# Mutating a nanobody against a Halosimplex DUF7344 protein

The target was a DUF7344 domain-containing protein from Halosimplex, and the sequence used may represent a single domain of it.

Target sequence: MTVDDEDELDTAFELLADRRRRAVVEFLRAAPRGALELPALVDAVATECEADPDALASSLHHRHLPKLDDAGVVEFDREEGVVSYDSHPLVERCLDVAQSYRSDQWMHRSSKSD

The binder was a nanobody (VHH) of 121 residues.

Starting sequence: EVQLVESGGGLVQPGGSLRLSCAASGRTDNTRLLGWFRQAPGKGRELVASIRRHIGSTYYPDSVEGRFTISRDNAKRMVYLQMNSLRAEDTAVYYCAAETKLPDGSLEDYWGQGTQVTVSS

Predicted structure:
Amino acid sequence: MTVDDEDELDTAFELLADRRRRAVVEFLRAAPRGALELPALVDAVATECEADPDALASSLHHRHLPKLDDAGVVEFDREEGVVSYDSHPLVERCLDVAQSYRSDQWMHRSSKSD
Amino acid sequence: EVQLVESGGGLVQPGGSLRLSCAASGRTDNTRLLGWFRQAPGKGRELVASIRRHIGSTYYPDSVEGRFTISRDNAKRMVYLQMNSLRAEDTAVYYCAAETKLPDGSLEDYWGQGTQVTVSS
């Protein structure tokens, strides 16, 4: 069954509305061969998001990773404890825009502080 | 509380290359973004490259895309800018910068003293 473009956008925006899910995809995208073991992923995301690692491990395992996996953005191998990233052009475009925005805000703030 | 010291600037011919280095010291724990800005005489300060400290994703404006490459080595507290295919319009003072989140949640920027890059025949 073909998914409507608007449905794909709704799914992508909903997935990316959470900073923890964005960080998951960004770390996996940057990882060698696009994969990280769950403990390493938890540590990276907790540092980036300034989150409690124990609470984050629980929410990633039970909520965020299953959500990303169900949408086909990541593959969560519970048996091996590995999360891997499949290329996802729409999600990648959205994350690129977010990166561009951060850099624009930095430049704008640096100009005004003069 | 963050100190940044640039090096590697100089005089280079058009089409040449330079590699800038930036040594960071002090309290770098909460640095979110690292980057390079430049300022030519009589012009405003312009961001030319940024890198997210932990994730490592990068950003470049169109004016330098494909020619400049930012990288960092978090263990050594170093940020680098590889500049290739240099043009006269790249002549500027280049500044290393760090965006840091303070304990109260506000953002503060730290700057190096700058290093001169001159692209001339």
């Amino acid at each position: 069954m073909t998914v409507d473009d608007e449905d794909e956008l709704d799914t992508a925006f909903e997935l990316l509305a959470d900073r923890r899910r964005r960080a998951v995809v960004e770390f996996l995208r940057a990882a060698p061969r696009g994969a990280l073991e769950l403990p390493a992923l938890v540590d990276a995301v907790a540092t980036e998001c300034e989150a409690d690692p124990d609470a984050l491990a629980s929410s990633l395992h039970h909520r965020h990773l299953p959500k990303l996996d169900d949408a086909g953005v990541v593959e969560f191998d519970r048996e091996e404890g590995v999360v891997s990233y499949d290329s996802h052009p729409l999600v990648e475009r959205c994350l690129d825009v977010a990166q561009s925005y951060r850099s624009d805000q930095w430049m704008h703030r640096s100009s005004k502080s003069d | 509380e963050v100190q940044l010291v640039e090096s590697g600037g100089g005089l280079v011919q058009p089409g040449g290359s330079l590699r800038l280095s930036c040594a960071a010291s002090g309290r770098t724990d909460n640095t979110r973004l690292l980057g390079w800005f430049r300022q030519a005489p009589g012009k405003g300060r312009e961001l030319v490259a940024s890198i997210r400290r932990h994730i490592g994703s990068t950003y470049y404006p169109d004016s330098v895309e494909g020619r400049f490459t930012i990288s960092r080595d978090n263990a050594k507290r170093m940020v680098y800018l590889q500049m290739n295919s240099l043009r006269a319009e790249d002549t500027a003072v280049y500044y290393c910068a760090a965006e840091t989140k303070l304990p109260d949640g506000s953002l503060e920027d730290y700057w190096g003293q700058g290093t001169q890059v001159t692209v001339s025949s």

The site was largely helical. On the target, E26, F27 and E48 faced the nanobody's CDR2, while a helix running through Q99, S103, W106 and R109 met all three CDRs and part of the framework. Residues are numbered sequentially along each chain, without an antibody numbering scheme.

Every structure and binding outcome described here was computed, not measured. Each mutant was built on, and compared with, the best design so far, called the parent sequence.

## 1. L33→M

Under L33→M in CDR1, the binder's predicted affinity rose. Leucine had packed against target W106, and methionine kept that contact while also reaching target R102. Its longer, flexible chain probably fitted better between the tryptophan ring and the arginine's hydrocarbon stem. This mutant became the parent sequence.

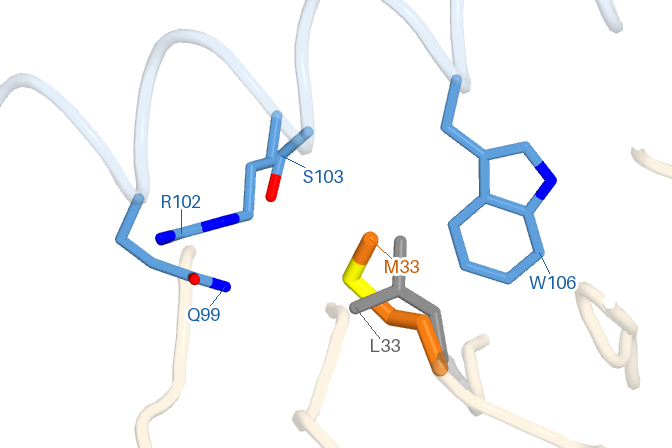
L33→M near target R102 and W106, with the old side chain in gray, the new one in orange and target residues in blue. The close-ups each come from a single predicted structure, whose polar contacts are dashed; some don't hold up in repeat predictions, and the text doesn't count them.

## 2. R52→V/L107→F

Owing to R52→V in CDR2 and L107→F in CDR3, the modelled complex weakened. Binder R52 had formed salt bridges with target E26 and E48 and lain against Q99 and R102, whereas short, uncharged valine made almost no contact. Phenylalanine packed on target R109 as leucine had. The lost bridges were a likely cause, though neither mutation was tested alone.

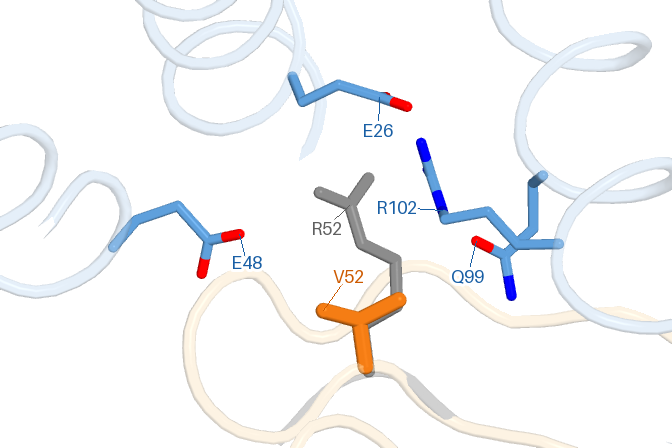
R52→V beside target E26, E48, Q99 and R102.

## 3. K101→H

Applied to CDR3, K101→H was predicted to be neutral for binding. Histidine gave up lysine's salt bridge to target E50, but binder R32 formed one in its place, which may have compensated. The parent sequence was kept.

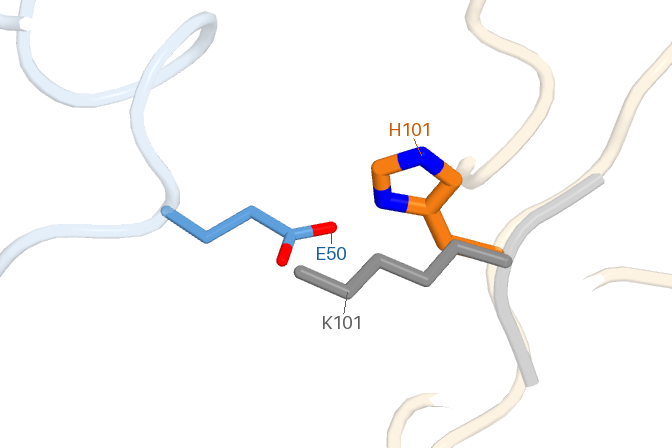
K101→H beside target E50.

## 4. S50→T/S57→R

With S50→T/S57→R in CDR2, the binder plausibly bound better, according to the prediction. Threonine kept serine's hydrogen bond to target S103 and added one to Q99. Binder S57 had hardly reached the target, but arginine packed along L95 and Q99 and formed salt bridges with E26, E92 and D96. This acidic cluster probably outweighed the like charge of nearby target R29, although binder R52 lost its own bridge to E26. Both mutations were carried forward.

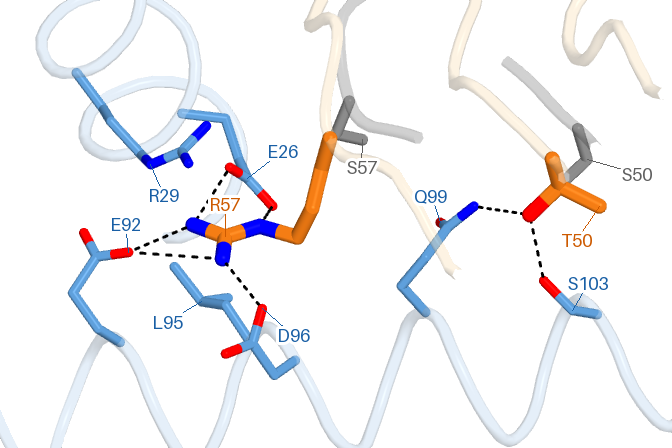
S50→T/S57→R among target E26, R29, E92, D96, Q99 and S103.

## 5. M33→L/R52→S

Under M33→L in CDR1 and R52→S in CDR2, computed binding was worse. Leucine still touched target R102 and W106, although this reversed the favorable first mutation. Serine hydrogen-bonded to target Q99 but lost arginine's salt bridge to E48 and its packing on R102. Either mutation could have contributed.

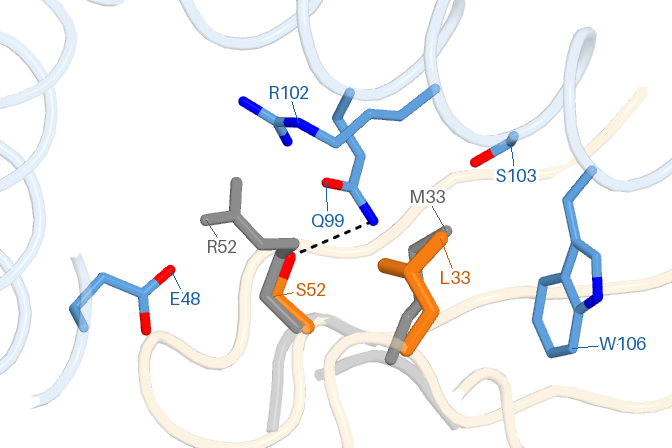
M33→L/R52→S near target E48, Q99, R102 and W106.

## 6. M33→F/K101→N

Under M33→F in CDR1 and K101→N in CDR3, the expected affinity fell. Phenylalanine added target Q99 to methionine's contacts, while asparagine lost the salt bridge to target E50. A rigid ring may have fitted less well than methionine, but its effect could not be separated from the lost charge.

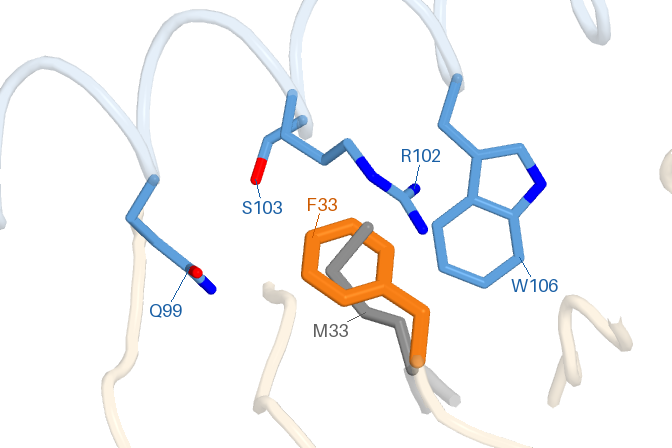
M33→F beside target Q99, R102, S103 and W106.

## 7. L34→Y/G35→L

Owing to L34→Y/G35→L in CDR1, the modelled complex weakened greatly. Both original residues had only grazed target W106, and the mutant could not be placed reliably on the target. Replacing glycine with a bulky residue may have crowded W106 or disturbed the nanobody's fold, but no contacts were available to test that idea.

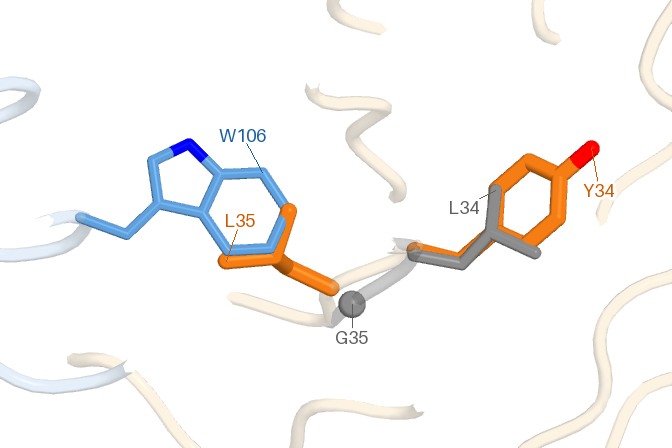
L34→Y/G35→L near target W106, laid onto the parent's pose.

## 8. R52→W/D109→G

The pair R52→W in CDR2 and D109→G in CDR3 was predicted to be highly detrimental to binding. It removed binder R52's salt bridge to target E48, along with binder D109's hydrogen bond to target W106 and bridge to R109. No dependable binding arrangement emerged, perhaps because two separate charged anchors disappeared together.

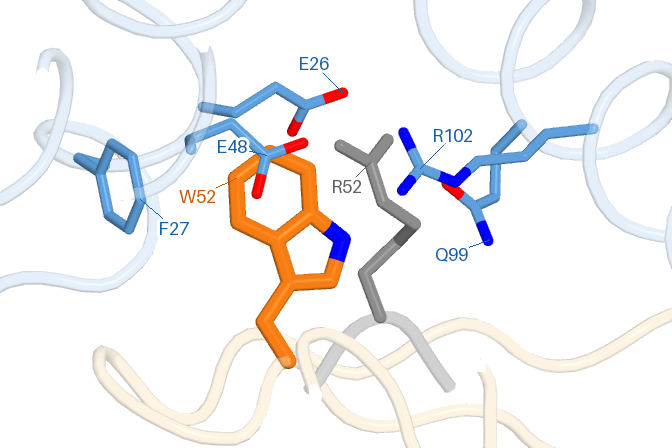
R52→W near target E26, F27, E48, Q99 and R102.

## 9. L34→F

With L34→F in CDR1, the binder was expected to bind about as well as before. Like leucine, phenylalanine scarcely met target W106, and the mutation was not kept. Tolerance of a ring here cast suspicion on G35→L in mutant 7, although tyrosine's hydroxyl could also have mattered.

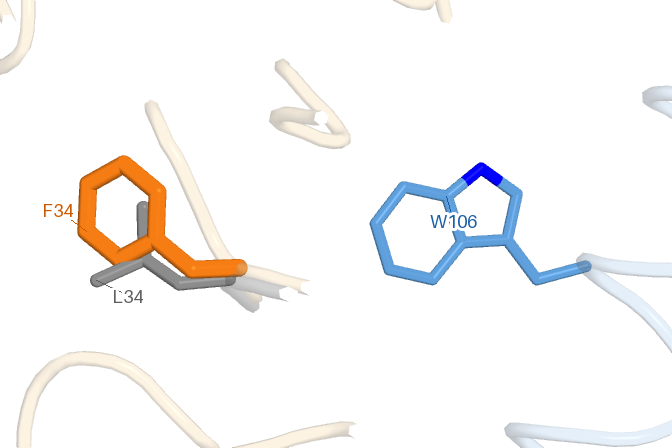
L34→F near target W106.

## 10. H54→R/Y59→D

Under H54→R/Y59→D in CDR2, predicted binding was better. Histidine had packed only on target F27. Arginine also reached T47, hydrogen-bonded to the backbone of A44 and formed a salt bridge with E48. Aspartate replaced tyrosine's packing on target S103 with a hydrogen bond, while touching Q99 and S100. Both residues seemed well matched to their polar surroundings, and the pair entered the parent sequence with the credit undivided.

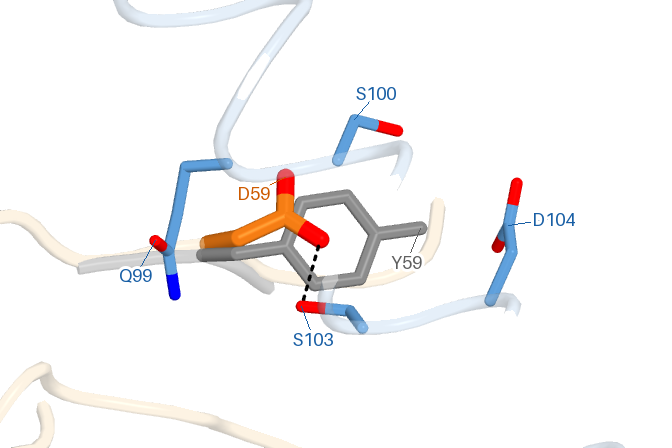
Y59→D beside target Q99, S100, S103 and D104.

## 11. D59→T/A97→I

Under D59→T in CDR2 and A97→I in CDR3, the computed affinity dropped sharply. Threonine kept the hydrogen bond to target S103 but lost contact with S100. Isoleucine packed on target W106 as alanine had, while binder framework residue F37 lost that contact. Extra bulk may have disturbed the seating of the tryptophan, though these modest changes did not fully explain so large a drop.

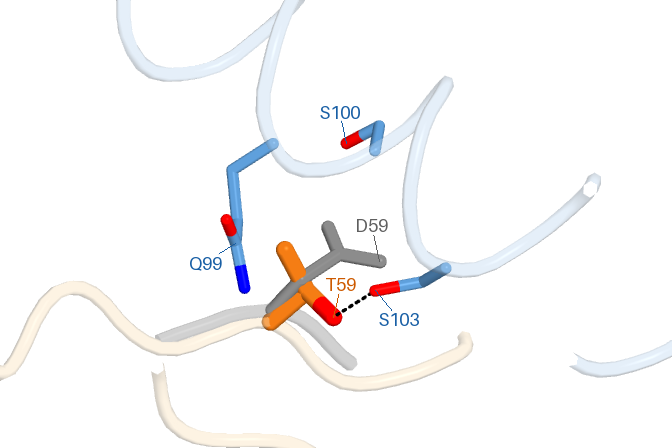
D59→T beside target Q99, S100 and S103.

## 12. R52→K/I55→Y

With R52→K/I55→Y in CDR2, the modelled complex stayed about as strong as before. Lysine preserved the salt bridge to target E48. Tyrosine kept isoleucine's packing on target E26, F27 and E48 and added a backbone hydrogen bond with R29. Retaining both charge and packing apparently sufficed, but the parent sequence stayed unchanged.

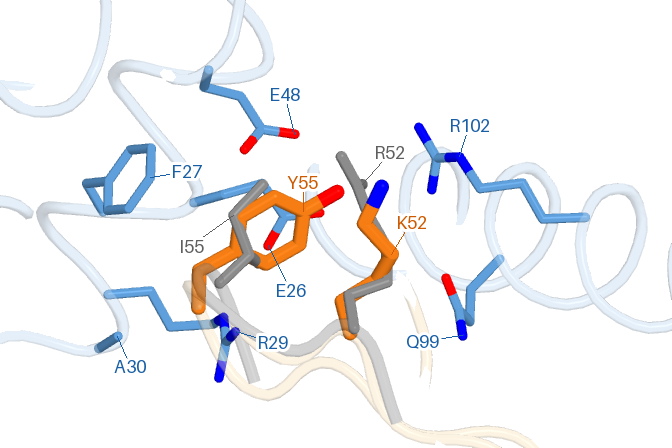
R52→K/I55→Y among target E26, F27, R29, E48, Q99 and R102.

## 13. M33→W

Applied alone, M33→W in CDR1 was predicted to be very detrimental to binding. Tryptophan touched target Q99 as well as R102 and W106. However, binder T50 lost its hydrogen bond to Q99 and its packing on S103, and binder R52 lost its packing on R102. The large ring probably gained its contact at its neighbors' expense.

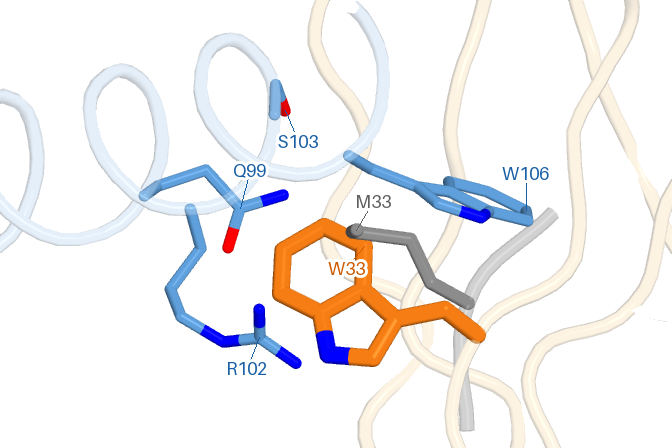
M33→W beside target Q99, R102, S103 and W106.

## 14. R57→F/L107→Q

With R57→F in CDR2 and L107→Q in CDR3, the prediction suggested a much poorer binder. Phenylalanine still lay against target E26 and R29 but could not replace arginine's bridges to E26, E92 and D96. Glutamine exchanged leucine's packing on target R109 for a hydrogen bond. Leaving the acidic cluster without its partner was the likelier, though unproven, cause.

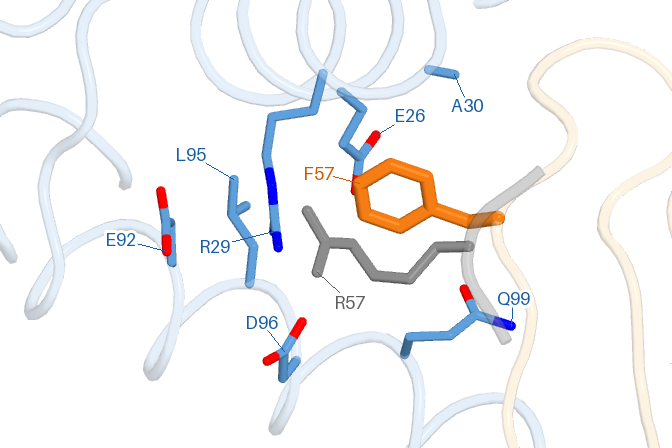
R57→F among target E26, R29, E92, L95, D96 and Q99.

## 15. I55→L/D109→A

Under I55→L in CDR2 and D109→A in CDR3, predicted binding was far worse. Isoleucine had packed on target E26, F27 and E48, and aspartate had held target W106 and R109. The mutant found no convincing position on the target. Because leucine is a conservative replacement, suspicion fell mainly on the missing aspartate.

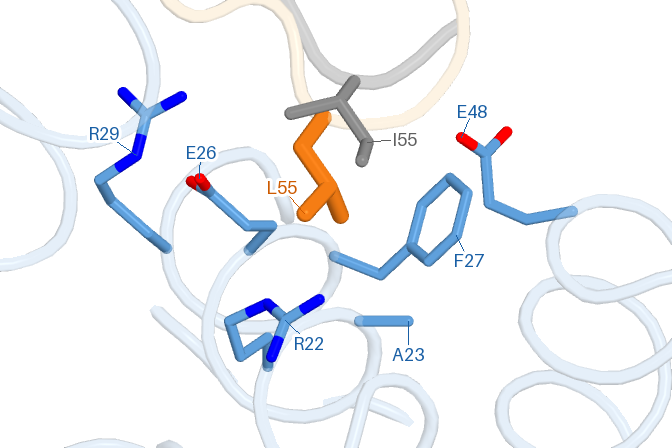
I55→L near target E26, F27 and E48, laid onto the parent's pose.

## 16. T50→S/K101→N

Under T50→S in CDR2 and K101→N in CDR3, the expected affinity declined. Serine kept the hydrogen bond to target S103 but lost the one to Q99, as well as threonine's packing. Asparagine gave up the bridge to target E50, and binder D109 lost its bridge to target R109. Several small losses may have added up.

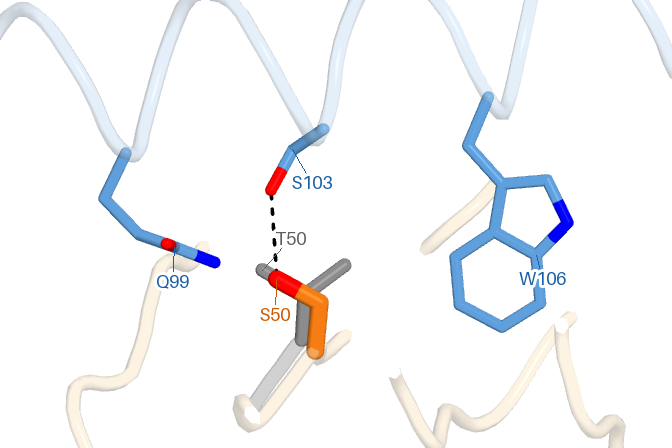
T50→S beside target Q99, S103 and W106.

## 17. A98→L

After A98→L in CDR3, the modelled complex remained essentially as strong. Neither residue made appreciable contact with target W106, so the added bulk probably pointed away from the interface. The mutation was not retained.

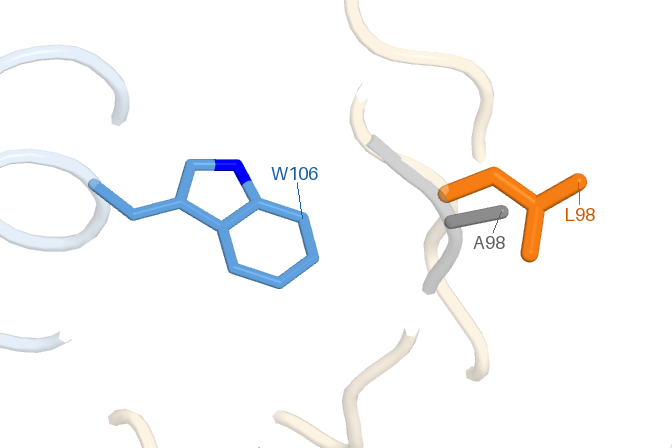
A98→L near target W106.

## 18. I55→R/D109→Y

Together, I55→R in CDR2 and D109→Y in CDR3 were predicted to harm binding severely. Arginine put a charge where isoleucine had packed on target F27, and tyrosine removed the acidic partner of target R109. The mutant's placement was too uncertain to interpret. Every replacement of binder D109 had ended this way, though always alongside another mutation.

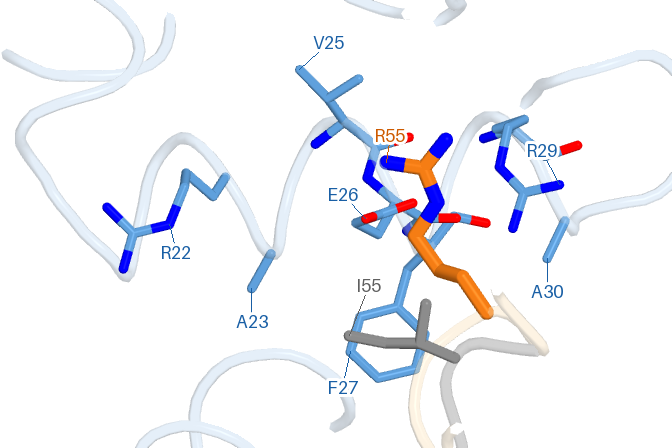
I55→R near target R22, E26, F27 and R29, laid onto the parent's pose.

## 19. R57→S/D59→Y

With R57→S/D59→Y in CDR2, the binder was expected to bind less well. Both positions returned to their starting residues. Serine lost the bridges to target E26, E92 and D96, and tyrosine packed on target S100 and S103 without aspartate's hydrogen bond. This was consistent with polar contacts contributing to the earlier gains.

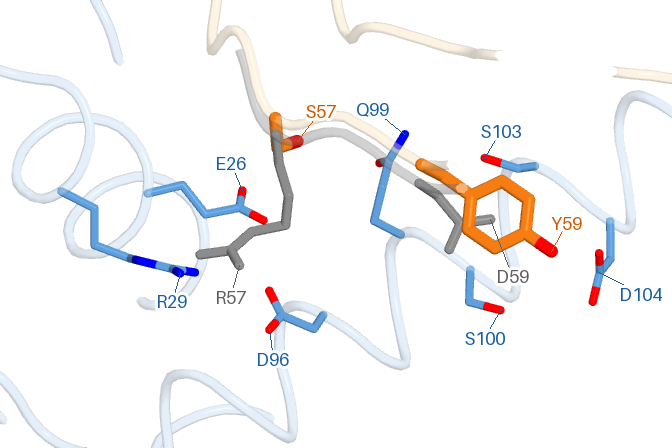
R57→S/D59→Y among target E26, D96, Q99, S100 and S103.

## What this target wants from a binder

The best design was mutant 10, which carried L33→M/S50→T/H54→R/S57→R/Y59→D. It was predicted to bind far better than the starting nanobody, with a confidently modelled interface.

Final sequence: EVQLVESGGGLVQPGGSLRLSCAASGRTDNTRMLGWFRQAPGKGRELVATIRRRIGRTDYPDSVEGRFTISRDNAKRMVYLQMNSLRAEDTAVYYCAAETKLPDGSLEDYWGQGTQVTVSS

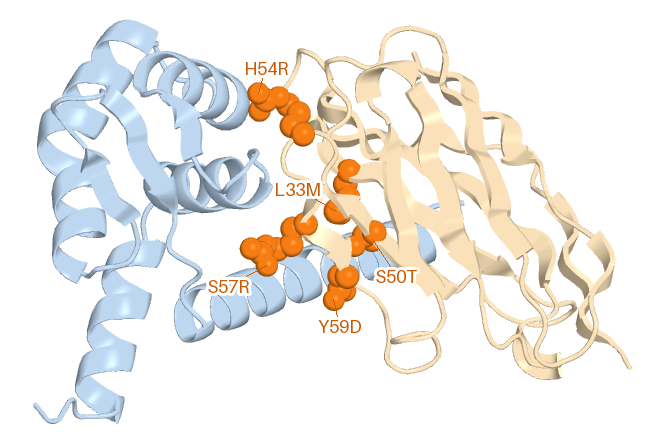
The final complex, with the target in pale blue, the binder in pale orange and side chains that differ from the start as orange spheres.

The predictions favored long, positive CDR2 side chains against the target's acidic residues: binder R57 for E26, E92 and D96, and binder R54 with arginine or lysine at 52 for E48. Between them, binder position 55 packed on target F27 with isoleucine or tyrosine. Small polar residues, binder T50 and D59, suited the surface around target Q99 and S103.

Target W106 appeared to need a close but uncrowded fit, supplied by binder M33, F37 and A97. Binder D109 seemed important for holding both target W106 and R109, the latter also paired with binder E99. Only the preference for methionine at 33 was established by single mutations; the others were inferred from pairs and contacts.

The predictions argued against aromatic rings at binder position 33, added bulk at 35 or 97, and loss of charge at 52, 57 or 109. Larger residues at 34 and 98, which lay mostly outside the interface, brought no computed gain.